The starting design is a nanobody of 119 residues, modelled against a CYTH domain-containing protein from Bacillaceae. Residues are numbered straight along each chain, without an antibody numbering scheme.

Target sequence: MHQEIEIELKNLLTAAEFATVRAAFGLDDGAFFRQENYYFDTSSFALKEQAAALRIRAKEGRFTLTLKQTRADGSLLETHESITPSEAEALLAGAPLRGTIAVLLSEMGVNPQEVRYFGSLVTDRAEWPHEGGTLCLDHNRYLQREDYELEYEVDHVEAGEKRFLRLLGALGIPRRPAPNKIARFYARKKEMEERR

Starting nanobody: QVQLQESGGGLVQAGGSLRLSCAASGTIVSVTDMGWYRQAPGKQREWVAGIYGSGRLEYADFVKGRFTISRDNAKNTVFLQMNSLKPEDTAVYYCNRGFQPRGRNRNPWGKGTQVTVSS

In silico complex, binder last:
Amino acid sequence: MHQEIEIELKNLLTAAEFATVRAAFGLDDGAFFRQENYYFDTSSFALKEQAAALRIRAKEGRFTLTLKQTRADGSLLETHESITPSEAEALLAGAPLRGTIAVLLSEMGVNPQEVRYFGSLVTDRAEWPHEGGTLCLDHNRYLQREDYELEYEVDHVEAGEKRFLRLLGALGIPRRPAPNKIARFYARKKEMEERR
Amino acid sequence: QVQLQESGGGLVQAGGSLRLSCAASGTIVSVTDMGWYRQAPGKQREWVAGIYGSGRLEYADFVKGRFTISRDNAKNTVFLQMNSLKPEDTAVYYCNRGFQPRGRNRNPWGKGTQVTVSS
């Protein structure tokens, strides 16, 4: 089990802007790796209601269970647990959460027995250092939708925002703050249910 | 595809100067963090200097004001001006995209340019 604090800035991109960033940094197909995100919550979306998220991320045969909790200052506390492929399959099939993350959920007032897989999102991601932080260029696919984003992981919000704006301006990309991936996933799921 | 071509190396006497060039294609130097590295025989590759996309500069401690990194955005080229050269500066010099002064660079390396400083 491993915990870390993250400060992330996010910008939605059009497909053309994604291509612009890709060209500016010379990101060929080999710069991208695929990761699959499997999202978990209760049927009442208790984690979403607390600005939290639980996921399994599959990347290159490795599976990581992650609880993200939003702190009062807006930063993210991420709790990570490596799990085996068999453990991941069991959780996706409805096995109850166990261990440290189950304890953390209980401490939040969320019953771990009620938490279930509810959907997945595939990301093709390139990441590289930039101005002392890390840029991530993401192409996301979920629920018959795709979107694109640029994320910037930084140590300091104000300095990071200035650096991010400078880059976006140099590339002709307007600042478009975005909800996180799971929030966009949820909004799309609701939209599709309403069309039915 | 990104291509980086280092040039400008050679043999110089101690105390001399060289100017290295890194011509880039497939990436925009004016927004990309660019770095110079070197590798002496039998040693690990080490970071020498960097220029951030913003134009801010950073140098390894051993440079001690002897080297200057710069760029020409119109030519998409990064330079390393090396003055007061010492025999211990003898190495193959490489440029690359991205840098972390105390970390590893995972981008592919070019052939580099040999710098040899004689006593």

The nanobody rests on two neighbouring patches. Its CDR1 meets the end of a target helix, where Thr27 and Ile28 hydrogen-bond to the backbone of the target's Ala24, and Val31 and Thr32 lie against the target's Phe25. From CDR3, Arg97 bonds to the backbone of the target's Phe25 and Gly26. The other patch centres on the target's Glu131, which is surrounded by the binder's Asp33 and by Tyr52, Gly53 and Ser54 of CDR2.

Each candidate is built from the best design so far, called the reference, and compared with it. Every structure and effect described here is a model's prediction, plausible but untested by experiment.

How do G26L, D33S and Y52S rate together? Very harmful, most likely: the model can no longer place the nanobody reliably. In the reference, the binder's Gly26 shares a backbone hydrogen bond with the target's Gly26, its Asp33 touches the target's His130 and bonds to the Glu131 backbone, and its Tyr52 covers Glu131. Two serines would offer that patch less surface, though the loss can't be pinned on any one edit.

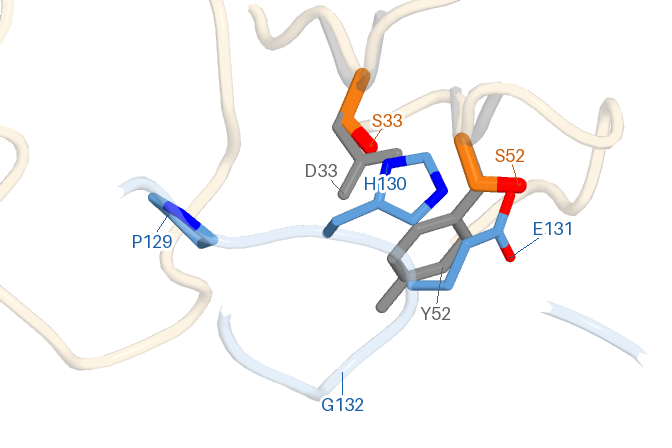
D33S and Y52S laid onto the earlier pose near the target's His130 and Glu131, with old side chains in gray, new ones in orange and target residues in blue. Each close-up shows one of several predicted models, with close polar atoms joined by dashes; the text follows the consensus of the predictions, so the two can differ.

How does T32M alter the way the binder recognises the target? Predicted recognition worsens. Methionine lies against the target's Phe25 as threonine did, but the backbone bond between the two chains' Gly26 residues disappears. The longer side chain may crowd CDR1 while finding nothing new to hold.

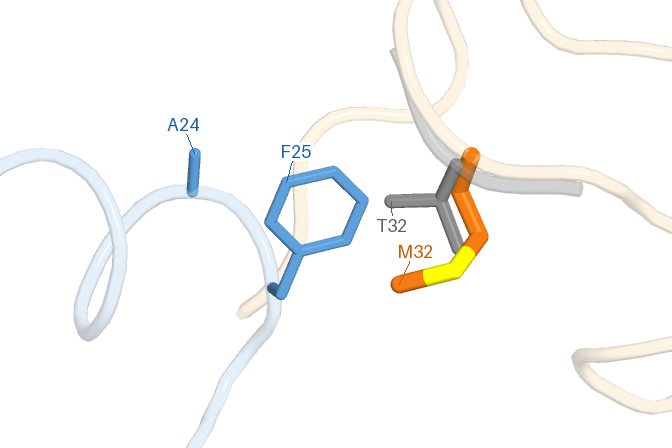
T32M beside the target's Ala24 and Phe25.

Is the candidate with T32R, Y52K and F99Q a gain, a loss or neutral? A large predicted loss, with no dependable pose. Long, positively charged side chains replace the binder's contacts with the target's Phe25 and Glu131, while Phe99 in CDR3 only grazed the target's Pro129. Lysine looks like a natural partner for glutamate, but that pairing isn't enough to carry this combination.

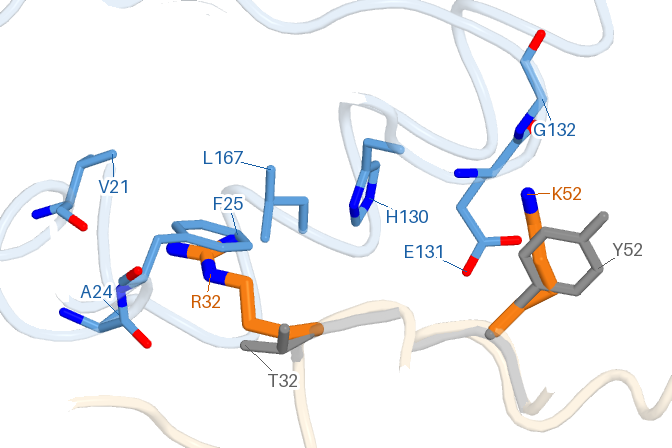
T32R and Y52K laid onto the earlier pose, near the target's Phe25, His130 and Glu131.

What is the verdict on T32V with Y52P? Very harmful, most likely, and the placement is again uncertain. Valine keeps threonine's shape beside the target's Phe25 but lacks its hydroxyl. Proline removes the aromatic ring from the target's Glu131 and constrains the CDR2 backbone. Either edit could be responsible.

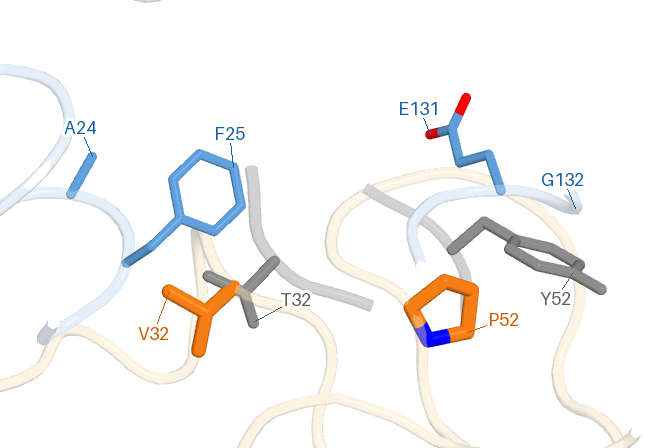
T32V and Y52P with the target's Ala24, Phe25 and Glu131.

What does T32N do to recognition? It improves in the model, and this candidate becomes the reference. Asparagine stays against the target's Phe25, and the binder's Val31 gains a contact with the target's Ala24. The Gly26 backbone bond vanishes here too, so its loss alone probably doesn't explain the methionine result. A compact, polar side chain may let CDR1 settle better against the helix end.

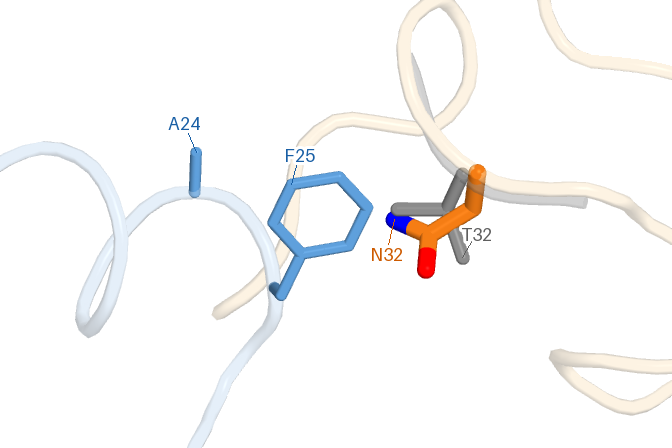
T32N next to the target's Ala24 and Phe25.

Gain, loss or neutral for V31W, Y52K and R56E? A large predicted loss, leaving no trustworthy pose. The binder's Val31 nestles among the target's Ala24, Phe25 and Leu167, where tryptophan may be too big. Meanwhile the target's Glu131 loses its tyrosine cover, and Arg56, its salt-bridge partner in the current reference, becomes a residue of like charge. All three are plausible causes.

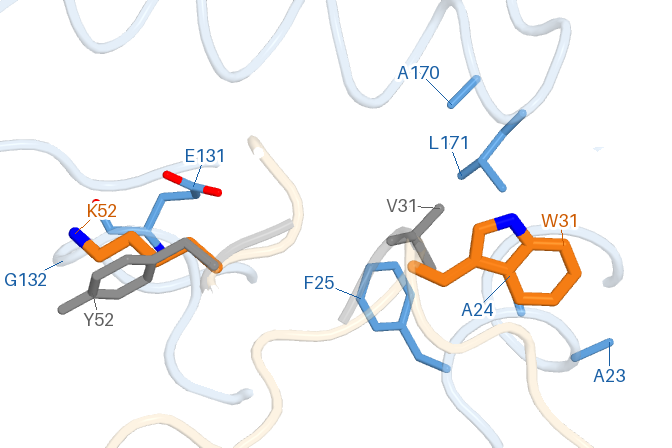
V31W and Y52K laid onto the earlier pose, near the target's Ala24, Phe25 and Glu131.

How should we rate G103S? Harmful, most likely. This CDR3 position makes no lasting contact as either glycine or serine, yet the pose shifts and the binder's Arg104 comes to rest on the target's Phe33. The contacts don't explain the decline. Perhaps the loop needs a backbone shape that glycine adopts more easily.

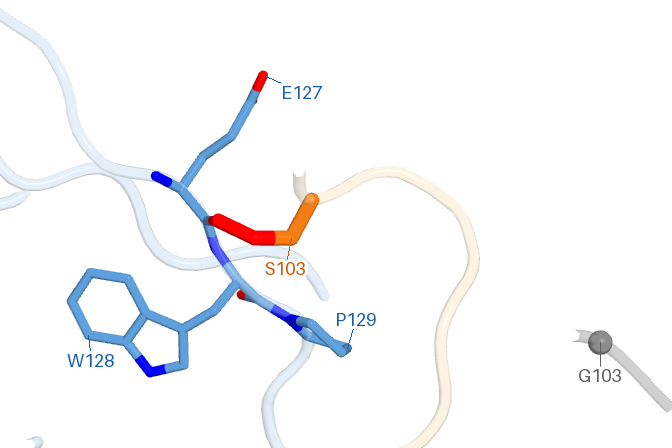
G103S near the target's Glu127, Trp128 and Pro129, with the old binder laid onto the new pose.

How do G53S, R97Y and R102G change recognition? It is predicted to improve, and all three edits pass into the reference. The binder's Ser53 keeps glycine's backbone bond to the target's Glu131 and adds packing against it, although Ser54 loses touch with the target's Arg166. Tyr97 bonds to the target's Phe25 backbone as arginine did, and position 102 has no regular partner before or after. The snugger fit at Glu131 may help, but the credit belongs to the set.

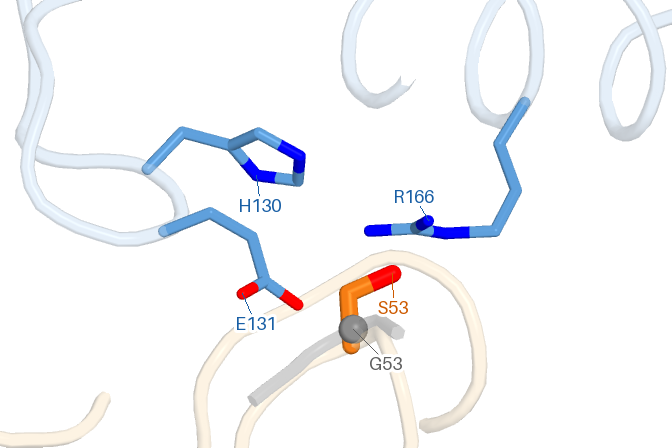
G53S with the target's His130, Glu131 and Arg166.

Which label fits T27S, S54T and R106K: gain, loss or neutral? Loss, and a large one in the model, which finds no convincing placement. The binder's Thr27 bonded to the target's Ala24 backbone, Ser54 held the target's Glu131 through both backbone and side chain, and Arg106 brushed the target's Leu27 and Trp128. Each swap is chemically conservative, but even one added methyl group might upset close-set hydrogen bonds.

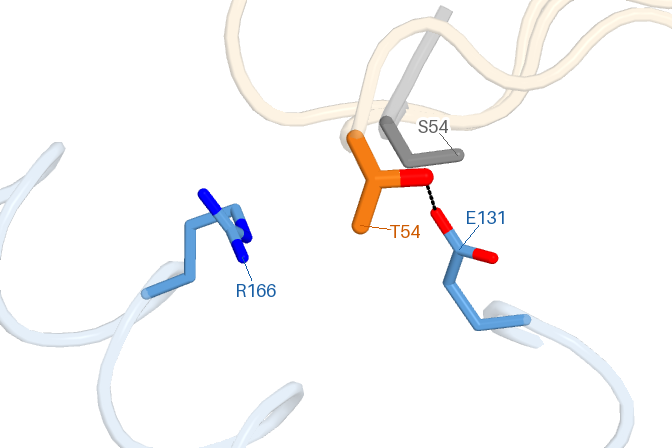
S54T beside the target's Glu131 and Arg166.

How do I28M, R56K and Q100L rate? Neutral, most likely, so the reference stays. The binder's Met28 preserves the backbone bond and packing at the target's Ala24 and also reaches Leu171. Position 56 has no stable contact in either design, while Leu100 gives up glutamine's contact with the target's Pro129. The effects may cancel, or each may be small.

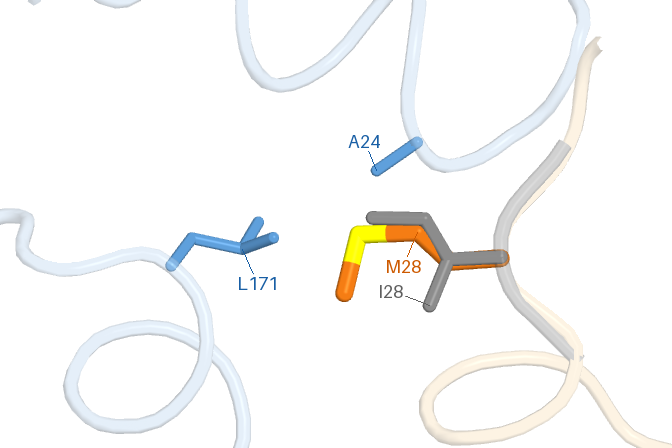
I28M with the target's Ala24 and Leu171.

How does N32F affect recognition? Predicted recognition worsens sharply, and no reliable pose remains. In the current reference, the binder's Asn32 both touches the target's Phe25 and hydrogen-bonds to the Ala24 backbone. A phenyl ring can't make that bond and needs more room. An aromatic neighbour on the target evidently doesn't guarantee space for another ring.

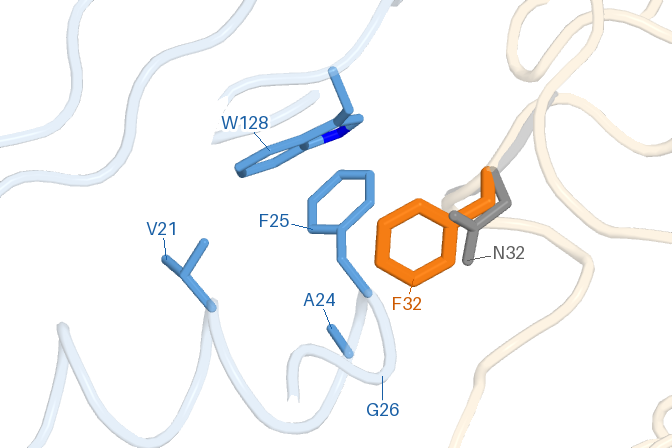
N32F laid onto the earlier pose, near the target's Ala24, Phe25 and Trp128.

Is Y97F a gain, a loss or neutral? Neutral, by prediction, and the reference keeps its tyrosine. Without the hydroxyl, the binder's residue 97 loses its bond to the target's Phe25 backbone and only skims that residue. Elsewhere, the binder's Arg56 forms a salt bridge with the target's Glu131. The hydroxyl's bond seems dispensable, or else the bridge makes up for it.

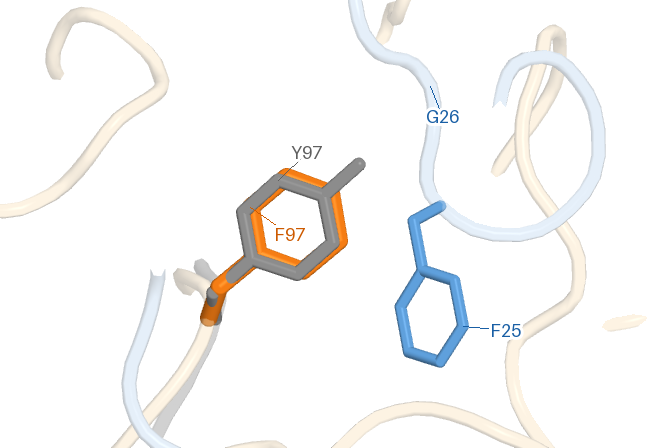
Y97F beside the target's Phe25 and Gly26.

What rating do N32Q and Y97E earn? Very harmful, most likely, with the nanobody's position left in doubt. Glutamine carries asparagine's amide one carbon farther out, which may overshoot the target's Ala24 backbone. Glutamate puts a negative charge near the target's Phe25 backbone, whose carbonyl would favor a hydrogen-bond donor. This candidate can't separate the two effects.

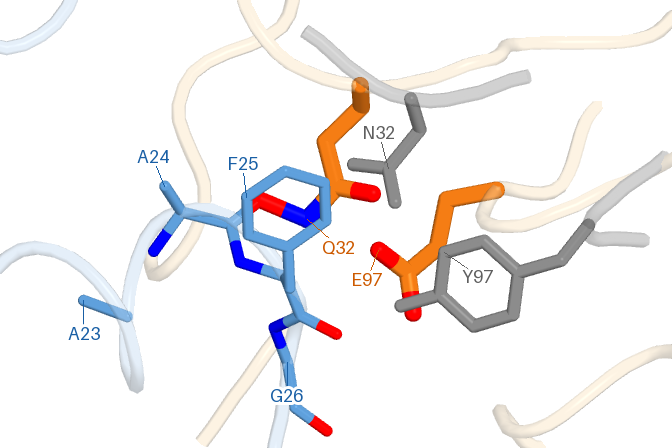
N32Q and Y97E with the target's Ala24, Phe25 and Gly26.

What happens to recognition with V29I and Q100P? It improves in the model, and both edits join the reference. Neither new side chain holds a lasting contact, and the binder's position 100 lets go of the target's Pro129. The new contacts come from the binder's Arg104, which now lies against the target's Gly30, Ala31 and Phe33. Proline may stiffen CDR3 into a useful shape, although a contribution from Ile29 can't be excluded.

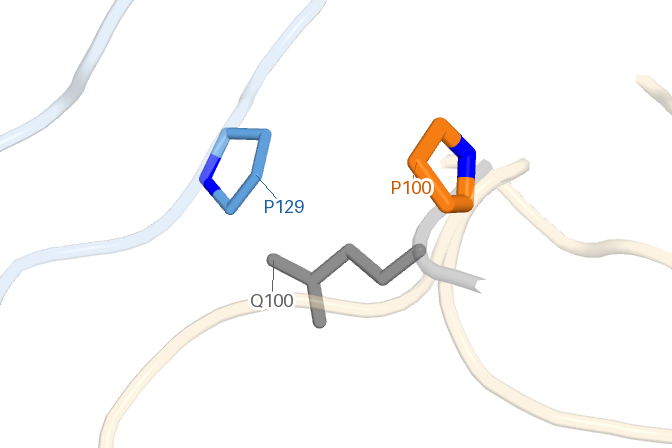
Q100P near the target's Pro129.

Do D33E and S54T amount to a gain, a loss or no change? A large predicted loss, without a credible pose. The binder's Asp33 bonds to the backbone of the target's Glu131 despite their like charges, and a longer acid could spoil that bond or increase the repulsion. Threonine may crowd the bonds that Ser54 makes to the same residue. S54T has now featured in two steep declines, though never alone.

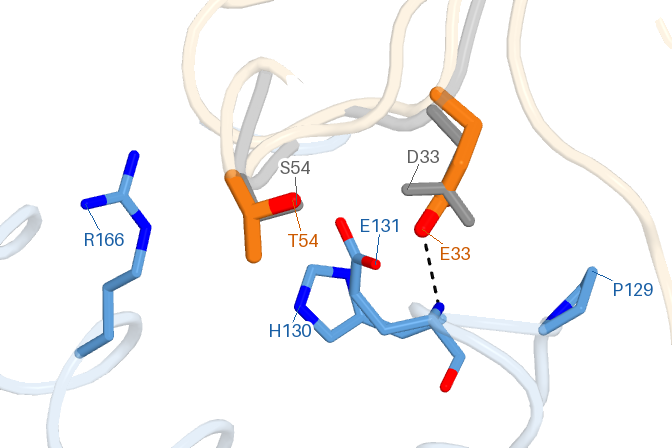
D33E and S54T with the target's His130, Glu131 and Arg166.

How do I28P, Y52H and G103S rate as a set? Very harmful, most likely. Proline has no backbone NH to donate, and the binder's residue 28 loses its bond to the target's Ala24 and most of its packing there. Nearby, Val31 parts from the target's Phe25 and Leu167. His52 still touches the target's Glu131, Ser53 trades packing there for another hydrogen bond, and Ser103 meets the target's Pro129. A loosened CDR1 is a reasonable suspect, but G103S was also unfavorable on its own.

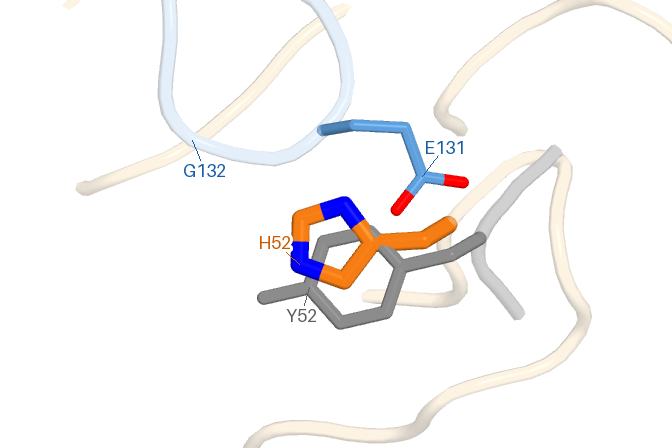
Y52H beside the target's Glu131 and Gly132.

How does N32Y alter recognition? It is predicted to worsen greatly, and the model settles on no clear placement. Tyrosine can donate a hydrogen bond, but its hydroxyl sits at the far end of a ring, probably too far out to replace asparagine's bond to the target's Ala24. Together with phenylalanine and methionine, it suggests that the binder's position 32 has little room.

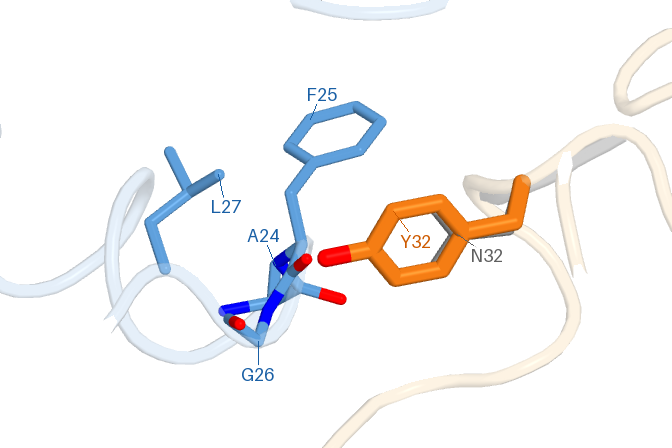
N32Y laid onto the earlier pose, near the target's Ala24, Phe25 and Gly26.

Gain, loss or neutral for S53Y with R56Y? A large predicted loss. The binder's Tyr53 keeps the backbone bond to the target's Glu131, spreads across His130, Glu131, Arg166 and Leu167, and bonds to the Arg166 backbone. Tyr56 gives up arginine's salt bridge to Glu131 and finds no replacement. That bridge has come and gone in other designs, so the contacts don't fully explain the decline; the ring at 53 may be a strained fit.

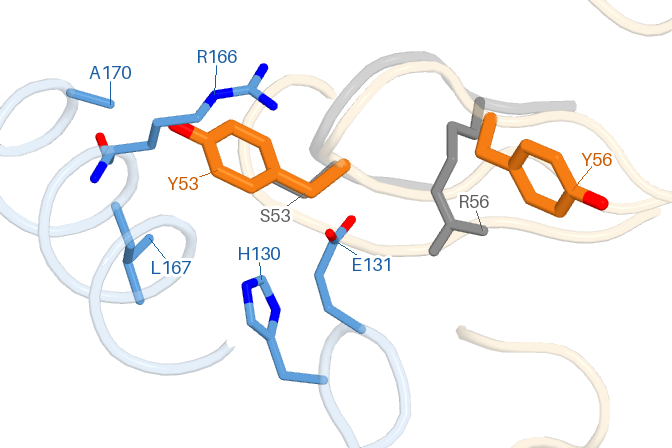
S53Y and R56Y with the target's His130, Glu131, Arg166 and Leu167.

The best design overall carries V29I, T32N, G53S, R97Y, Q100P and R102G. It is predicted to be far better than the starting nanobody, and its interface is modelled with confidence.

Final nanobody: QVQLQESGGGLVQAGGSLRLSCAASGTIISVNDMGWYRQAPGKQREWVAGIYSSGRLEYADFVKGRFTISRDNAKNTVFLQMNSLKPEDTAVYYCNYGFPPGGRNRNPWGKGTQVTVSS

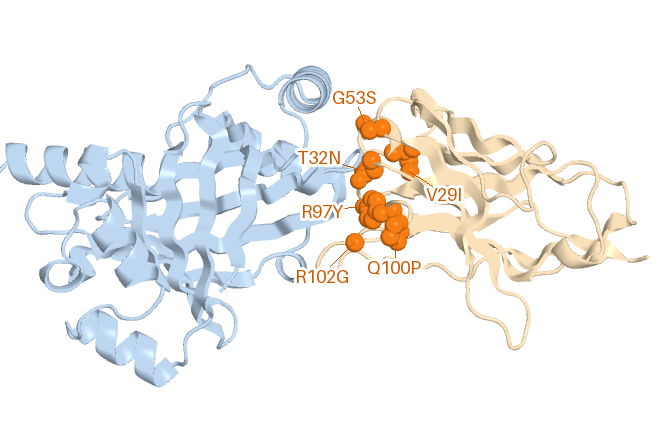
The final complex, with the target in pale blue, the binder in pale orange and the side chains that differ from the start as orange spheres.

So what does this target want? At its Ala24 and Phe25, the predictions favor a close-fitting CDR1, with Thr27 and the backbone of residue 28 supplying hydrogen bonds and Val31 supplying compact hydrophobic packing. The clearest preference is at binder position 32, where small, polar asparagine beats threonine, methionine does worse than threonine, and aromatic rings fare very badly. Position 97 accepts tyrosine or phenylalanine about equally.

Around the target's Glu131, the predictions favor keeping the binder's Asp33, Tyr52, small serines at 53 and 54, and a positive residue at 56. Every candidate that replaces Tyr52 does much worse, though always alongside other edits. In CDR3 they favor Gly103 and, less certainly, Pro100. In the best design, that loop lays Arg104 against the target's Gly30, Ala31 and Phe33 with a salt bridge to Glu60, bonds Asn105 to the target's Asp28, and sets Arg106 against its Phe25 backbone and Trp128.

The predictions argue against bulk at binder position 32 and, on weaker evidence from combined edits, against large rings at 31 or 53, proline at 28, threonine at 54 and acids at 56 or 97. On this surface, they favor a close fit over extra contacts from larger side chains.